# A helical minibinder against an MmcQ family protein

## The starting interface

The starting design is a 67-residue minibinder that lays its first helix across an MmcQ family protein from Bacillota, with its third helix touching one edge of the site. All structures and effects described here come from computational predictions assessed at the interface, not from measurements.

Target sequence: MFYNEIFDKNIFNSKLAIAYGFSKVGDYYILQSDIDVENFNVIVKIGKYSFEVNVIELPFNEEYILFNVSDSKGKFVSKIRRNVNELIEDIVKNCFTSLDYRKILLDYVKEKYGTIPEEPWEDNNHATIKTTNTKKWYGIFMSIPYKTLGLDKSGKIDVLNVKLNQELIENLIDKKHFFPAYHMNKKYWISIVLDSDVDLNLVKSLIDKSFKLVEKVKD

Starting binder sequence: QELSDDDQDRLDQLQFMMNLAIERGMDPAELYVPEEEFKEILKDPKAIREYVARQRRKIAAWRAARR

Folding the sequences together gives this model.
């Protein structure tokens, strides 16, 4: 079973994985681990953008196929899945570095423009960045479900809305990293998905364009 | 050109705040304005600012009531 979505928010660290107990085999890192289920263990195989988990039943070392069936139900299969999920969480905690492009971009605007982010809502999910003179939003950071963007994935991703001219918005929309603005006027704003694959230098340049558009507002 | 850049920005910020409030459980009817009334609001910068202030007060009151 594959858990490749881990790479959307996390960067694999091979040195930490070796220290955790992974062995390098060709282009992969492999761990065989017990779980808190008698006569079962788990093989985890990590490649460049691949996170694969196989559940093995002892003593014959047979693949436990019910784990791979997404609609399989039962108390025992659910126990196996809970133990696998706990192992995956521990591996992500110890062998991966969380990707925090929001922090990097907030540090960028603080250094360049002196911007201090504000929370429009007391939920710690949203951060607005405002121009110094007009106190107008030139960006808003949020975390939203992938399904809100029309993607068939569970969980949430960081998104940044910025103001751009209409022609640039139309040219940028690709429904991969650049989407019609969430919650804002889609004519003047764009949503940027801040996953591991986004061009961070492009995002910085778009933030700069947004600042210039907003700061140049006529009286 | 029909709206000043400042008034467009005010409306865009309000749109985000209204959509967020609705997502958090505010009844959309509390914020609803008929299309013909909204068209008239957009013709007058003073009416735009009064509308924005009114909608922000509705959101603030709803938040203060814990909902």
């Amino acid at each position: 079973m594959f858990y490749n979505e881990i790479f959307d928010k996390n960067i694999f660290n091979s040195k930490l994985a070796i220290a955790y107990g992974f062995s390098k085999v060709g282009d992969y890192y492999i761990l065989q681990s017990d779980i808190d289920v008698e006569n079962f263990n788990v093989i985890v195989k990590i490649g460049k953008y691949s996170f694969e988990v196989n559940v093995i039943e002892l003593p014959f070392n047979e693949e436990y196929i019910l784990f791979n069936v997404s609609d399989s139900k039962g108390k025992f299969v659910s126990k196996i899945r809970r133990n696998v999920n706990e192992l995956i969480e521990d591996i992500v905690k110890n062998c991966f570095t969380s990707l925090d492009y929001r922090k990097i971009l907030l540090d960028y605007v603080k250094e360049k423009y002196g911007t201090i982010p504000e929370e429009p809502w007391e939920d710690n999910n949203h951060a607005t960045i405002k121009t110094t003179n007009t106190k107008k939003w030139y960006g808003i950071f949020m975390s939203i479900p992938y399904k809100t963007l029309g993607l068939d994935k569970s969980g949430k991703i960081d998104v940044l809305n910025v103001k751009l001219n209409q022609e640039l918005i139309e040219n940028l929309i690709d429904k991969k990293h650049f989407f019609p603005a969430y919650h804002m006027n889609k004519k003047y704003w764009i949503s940027i998905v801040l996953d591991s694959d986004v061009d961070l230098n492009l995002v910085k340049s778009l933030i700069d364009k947004s600042f210039k558009l907003v700061e140049k507002v006529k009286d | 050109q029909e709206l000043s850049d400042d008034d467009q920005d005010r409306l865009d910020q309000l749109q985000f705040m209204m959509n967020l409030a609705i997502e958090r459980g505010m009844d959309p009817a509390e914020l609803y304005v008929p299309e013909e009334e909204f068209k008239e609001i957009l013709k007058d910068p003073k009416a735009i600012r009064e509308y924005v202030a009114r909608q922000r007060r509705k959101i603030a009151a709803w938040r203060a009531a814990r909902r």

At the centre, binder F16 sits among target H126, W137, I140, M142, H183 and M184. On one side, binder D9 forms a salt bridge with target K163, and binder D12 hydrogen-bonds to target N185 and W189. On the other, binder M17, L20, A21, R24, I59, W62 and R63 surround target W121. Throughout, residues numbered above 100 belong to the target and all others to the binder. Each mutant is made from the running best, initially this design, and compared with it.

## The middle of helix 1

The Q15P mutant shows greatly reduced predicted binding. Q15 lies against target M184 and hydrogen-bonds to the backbone of N185, whereas the mutant cannot be placed reliably. Proline has no side-chain amide and tends to break helices, either of which could account for the loss.

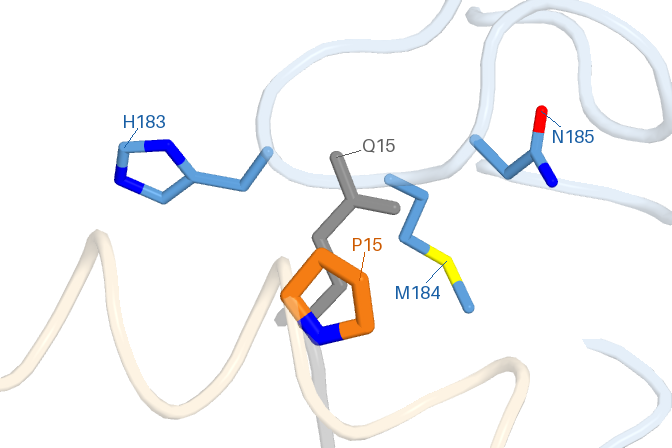
Q15P laid onto the earlier pose near target H183, M184 and N185, with the old side chain in gray, the new one in orange and target residues in blue. These views use one predicted model apiece and draw its polar contacts as dashes; the discussion ignores those that don't recur across predictions.

Q15M+A21K seems to diminish predicted affinity sharply. Methionine cannot reproduce the glutamine's hydrogen bond, and lysine puts a long, charged chain where a small alanine meets target W121. The mutant's position on the target is uncertain, and the effects of the two changes cannot be separated.

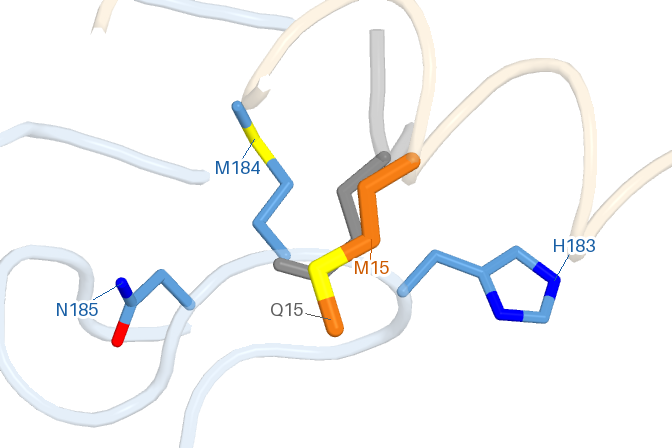
Q15M beside target H183, M184 and N185.

According to the prediction, Q8N+Q13R leaves the binder about as good at holding the target, and it is not kept. The shorter N8 loses touch with target Y188. R13 rests on W137 as the glutamine does and adds a hydrogen bond to the K135 backbone, but approaches the positive K130. Nearby, D12 takes over the K163 salt bridge and releases N185, while D9 bonds to the W137 backbone. These gains and losses may cancel.

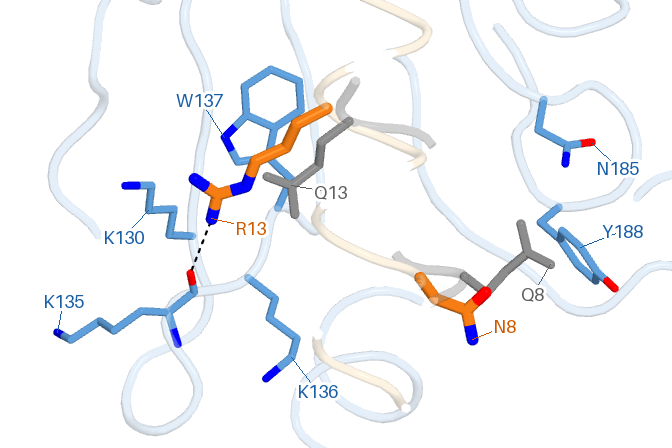
Q8N+Q13R with target K130, K135, W137 and Y188.

The D12W+F16V mutant is expected to bind far less tightly than the running best, and no dependable binding geometry emerges. Bulky tryptophan replaces the carboxylate that bonds to target N185 and W189, while valine is probably too small for the pocket that F16 fills. Either change could be responsible.

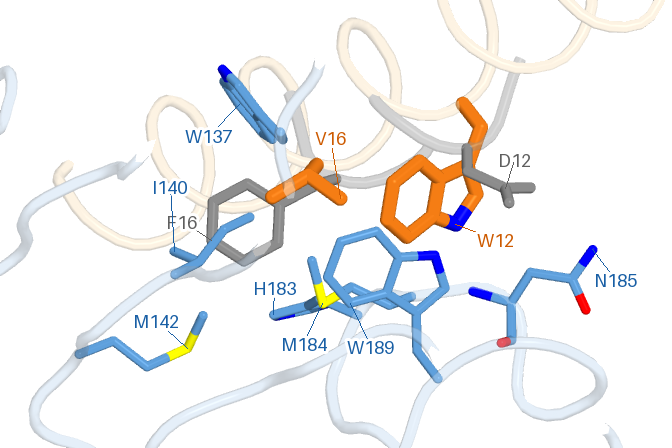
D12W+F16V among target W137, I140, M142, H183, M184, N185 and W189.

The F16Y+M17V mutant shows reduced binding in the model, again without a well-defined placement. Tyrosine brings a hydroxyl to a largely nonpolar pocket. Valine, shorter than methionine and less suited to a helix, may not reach target P120, W121 and W137. Neither explanation is tested alone, and the starting design remains the running best.

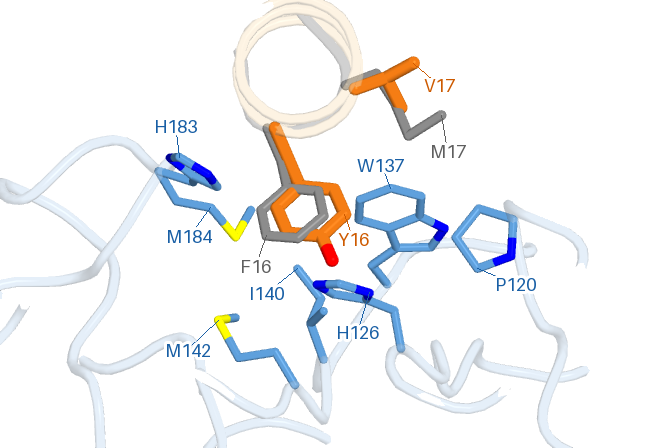
F16Y+M17V with target P120, H126, W137, I140 and M142.

## The end of helix 1 and the contact with target W137

R24N appears to enhance computed affinity and is carried forward. Asparagine stays against target W121 but gives up the salt bridge to D123, and binder R63 loses its own to E122. The contacts do not explain the gain, although a shorter side chain may fit more easily beside W121.

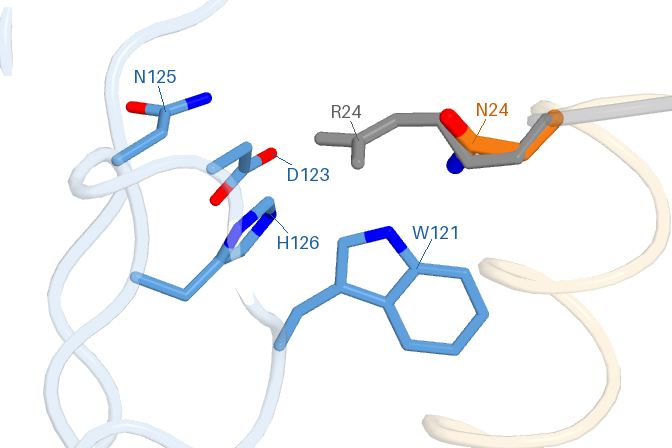
R24N near target W121, D123, N125 and H126.

The prediction is that E23D+N24H makes the binder better at holding the target, and both changes join the running best. E23 hydrogen-bonds to target Y182 and H183, whereas D23 keeps only the bond to H183 but also nestles against that residue. H24 preserves the contact with W121 and adds a hydrogen bond to it. A closer fit at either position could supply the benefit.

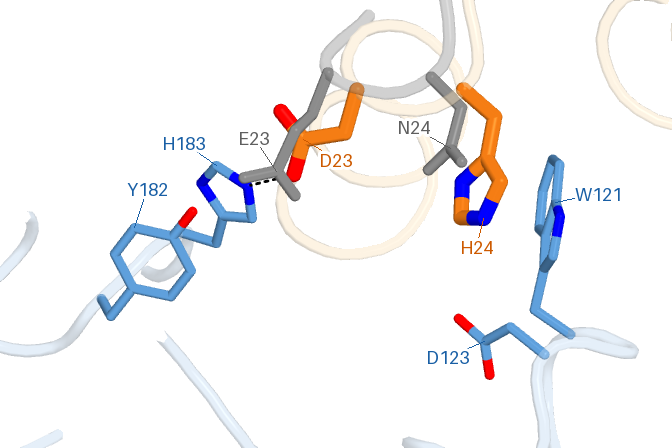
E23D+N24H with target W121, D123, Y182 and H183.

The Q13R mutant is modelled as binding about as tightly as the running best and is not adopted. Arginine again takes glutamine's place against target W137, this time without the K135 hydrogen bond. The D9 salt bridge to K163 and the close contact of D12 with N185 drop out at no evident cost.

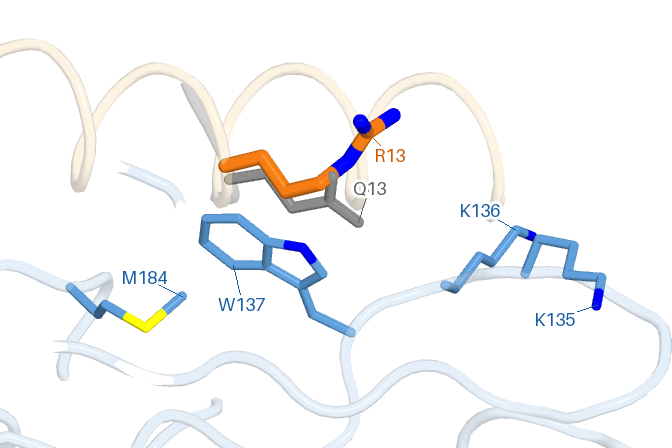
Q13R beside target K135, K136, W137 and M184.

The D23L mutant shows much weaker predicted binding. Leucine still touches target H183 but cannot hydrogen-bond to it, and D12 also eases away from N185. Since both glutamate and aspartate bond to H183, this histidine appears to need a polar partner, for which nonpolar contact is a poor substitute.

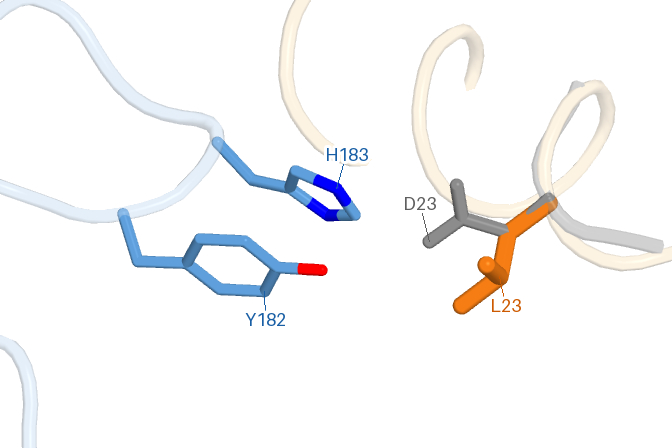
D23L next to target Y182 and H183.

Q13I seems to lower modelled affinity. Isoleucine retains the contact with target W137, but binder D9 no longer rests against K136. A branched, nonpolar side chain may suit this lysine-rich stretch less well than the flexible, polar-tipped glutamine and arginine.

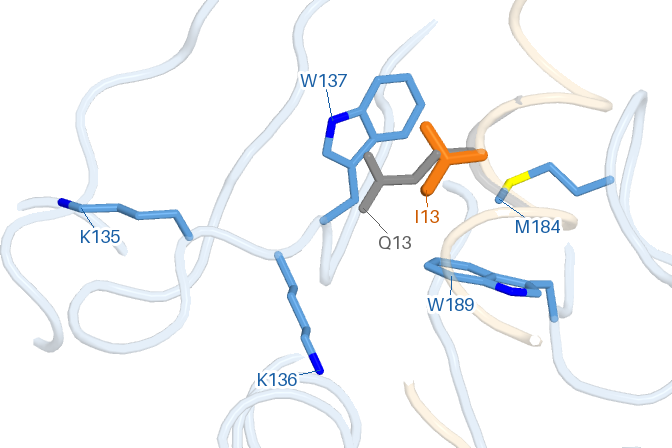
Q13I with target K135, K136, W137, M184 and W189.

## The flanks of the interface

By the prediction, D6R makes the binder much worse at holding the target. In the running best, D6 forms a salt bridge with target K136, although it lies near the acidic D219. R6 touches both and bonds to D219 through its backbone, but the salt bridge disappears, as does that between D9 and K163. The target lysines probably favor an acid here.

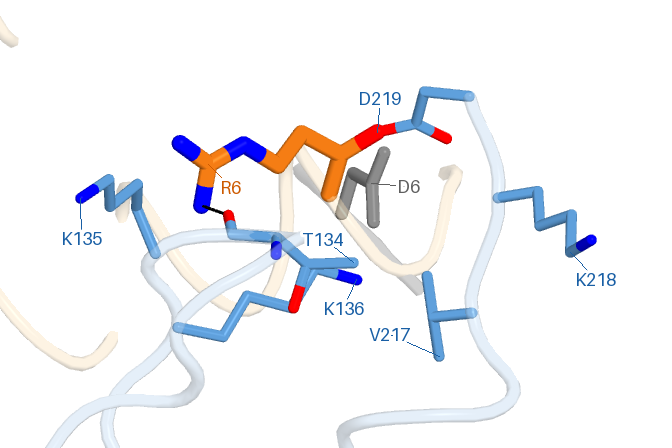
D6R near target K135, K136, K218 and D219.

The Q15Y+R49N mutant is predicted to bind less tightly than the running best. Y15 leans on target H183 and M184 but lacks the hydrogen bond to the N185 backbone. D12 loses its hold on N185 too, while binder R67 gains a salt bridge to E122. Position 49, in helix 3, has no lasting target contact with either side chain, so Q15Y is the likelier cause, though it is not isolated.

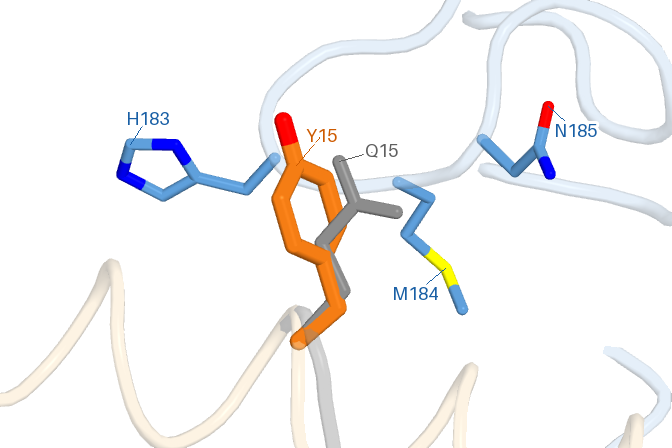
Q15Y beside target H183, M184 and N185.

The Q1N mutant shows essentially unchanged computed binding and is not retained. Neither amide engages the target consistently from the binder's N-terminal loop, so shortening the side chain presumably matters little.

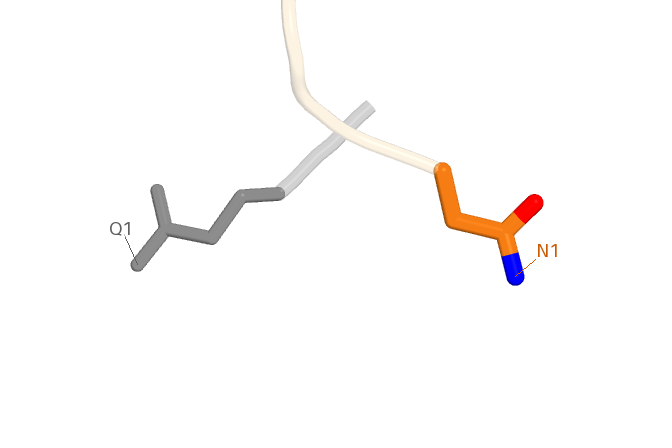
Q1N with the old binder laid onto the new pose and no target residue close enough to draw.

R49H+R63K seems to leave predicted affinity intact, and the running best stands. H49, like the arginine it replaces, makes no persistent target contact. K63 keeps the contact with target W121 and the salt bridge to E122, which R63 has regained in the running best, but loses the hydrogen bond to the P120 backbone. That bond appears dispensable in this setting.

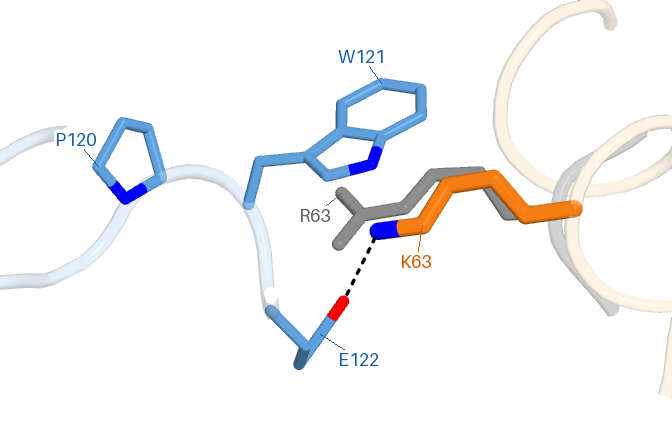
R63K with target P120, W121 and E122.

## Around the target tryptophans

According to the prediction, Q13E improves the binder's hold on the target, and it is carried forward. Glutamate lies against target W137 as glutamine does and adds a hydrogen bond to its backbone, a plausible source of the gain. Nearby target lysines may also welcome the acid, but charge alone is an incomplete explanation because arginine is tolerated here.

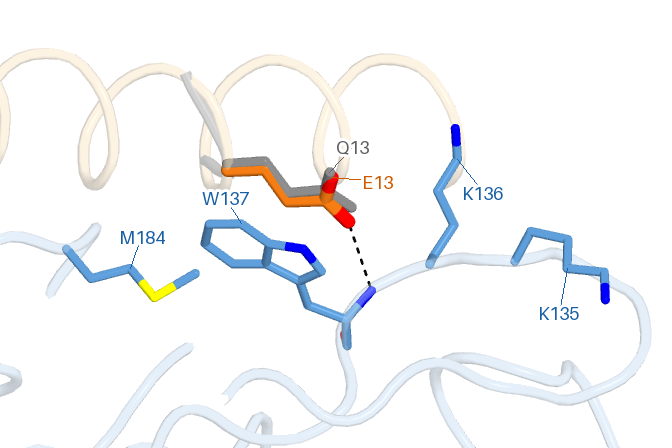
Q13E beside target K135, K136, W137 and M184.

The complex with the D12Y+R63M mutant is expected to be far weaker than that with the running best. Y12 touches target N185, Y188 and W189 without the aspartate's hydrogen bonds, and binder Q8 loses contact with Y188. M63 stays on W121 but no longer bonds to P120. New links from D9 to K136 and from D23 to Y182 apparently do not compensate. Because K63 forgoes the P120 bond harmlessly, suspicion falls on D12Y, although M63 also removes a positive charge.

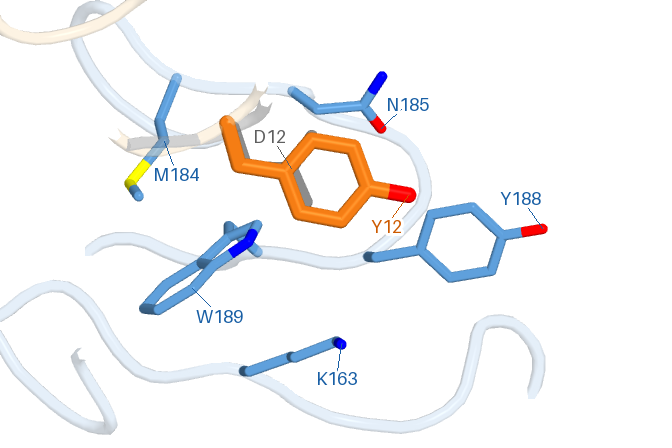
D12Y among target K163, M184, N185, Y188 and W189.

The H24R mutant, which restores the starting residue, shows reduced predicted binding and is not kept. H24 touches and hydrogen-bonds to both target W121 and D123. Arginine touches both but trades those bonds for a salt bridge to D123, while binder D23 gains a bond to Y182 and sits less closely on H183. As with R24N, a compact polar side chain appears to suit this loop better than a long, charged one.

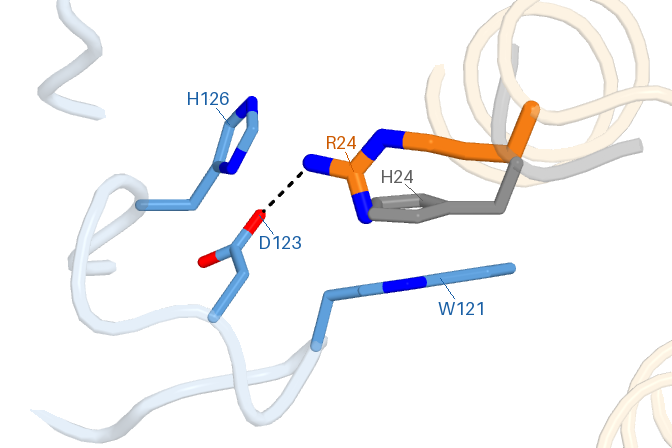
H24R near target W121, D123 and H126.

## The whole interface

The best design overall carries Q13E+E23D+R24H relative to the start. It is predicted to bind far better than the starting design, and its interface is modelled with confidence.

Final binder sequence: QELSDDDQDRLDELQFMMNLAIDHGMDPAELYVPEEEFKEILKDPKAIREYVARQRRKIAAWRAARR

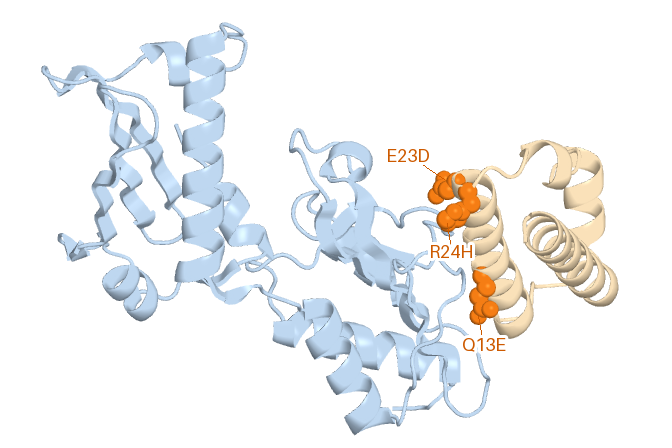
The final complex, with the target in pale blue, the binder in pale orange and the side chains that differ from the start as orange spheres.

The predictions favor a helix that seats F16 in the pocket lined by target W137, I140, M142 and M184, while M17, L20, A21, I59 and W62 enclose target W121. Support for this nonpolar core comes from contacts and paired changes only. Around it, the favored side chains are polar: D12 and Q15 for target N185, E13 for the W137 backbone, D23 for H183, and a compact hydrogen-bonding residue such as H24 for W121 and D123. Acids at binder positions 6 and 9 complement the target lysines, and either arginine or lysine serves at 63.

The predictions disfavor proline at binder position 15, arginine at 6 or 24, isoleucine at 13 and leucine at 23. With less certainty, they also argue against large aromatics at 12 or 15 and against disturbing F16, M17 or A21. Around this site's nonpolar core, they favor keeping hydrogen bonds over adding nonpolar bulk.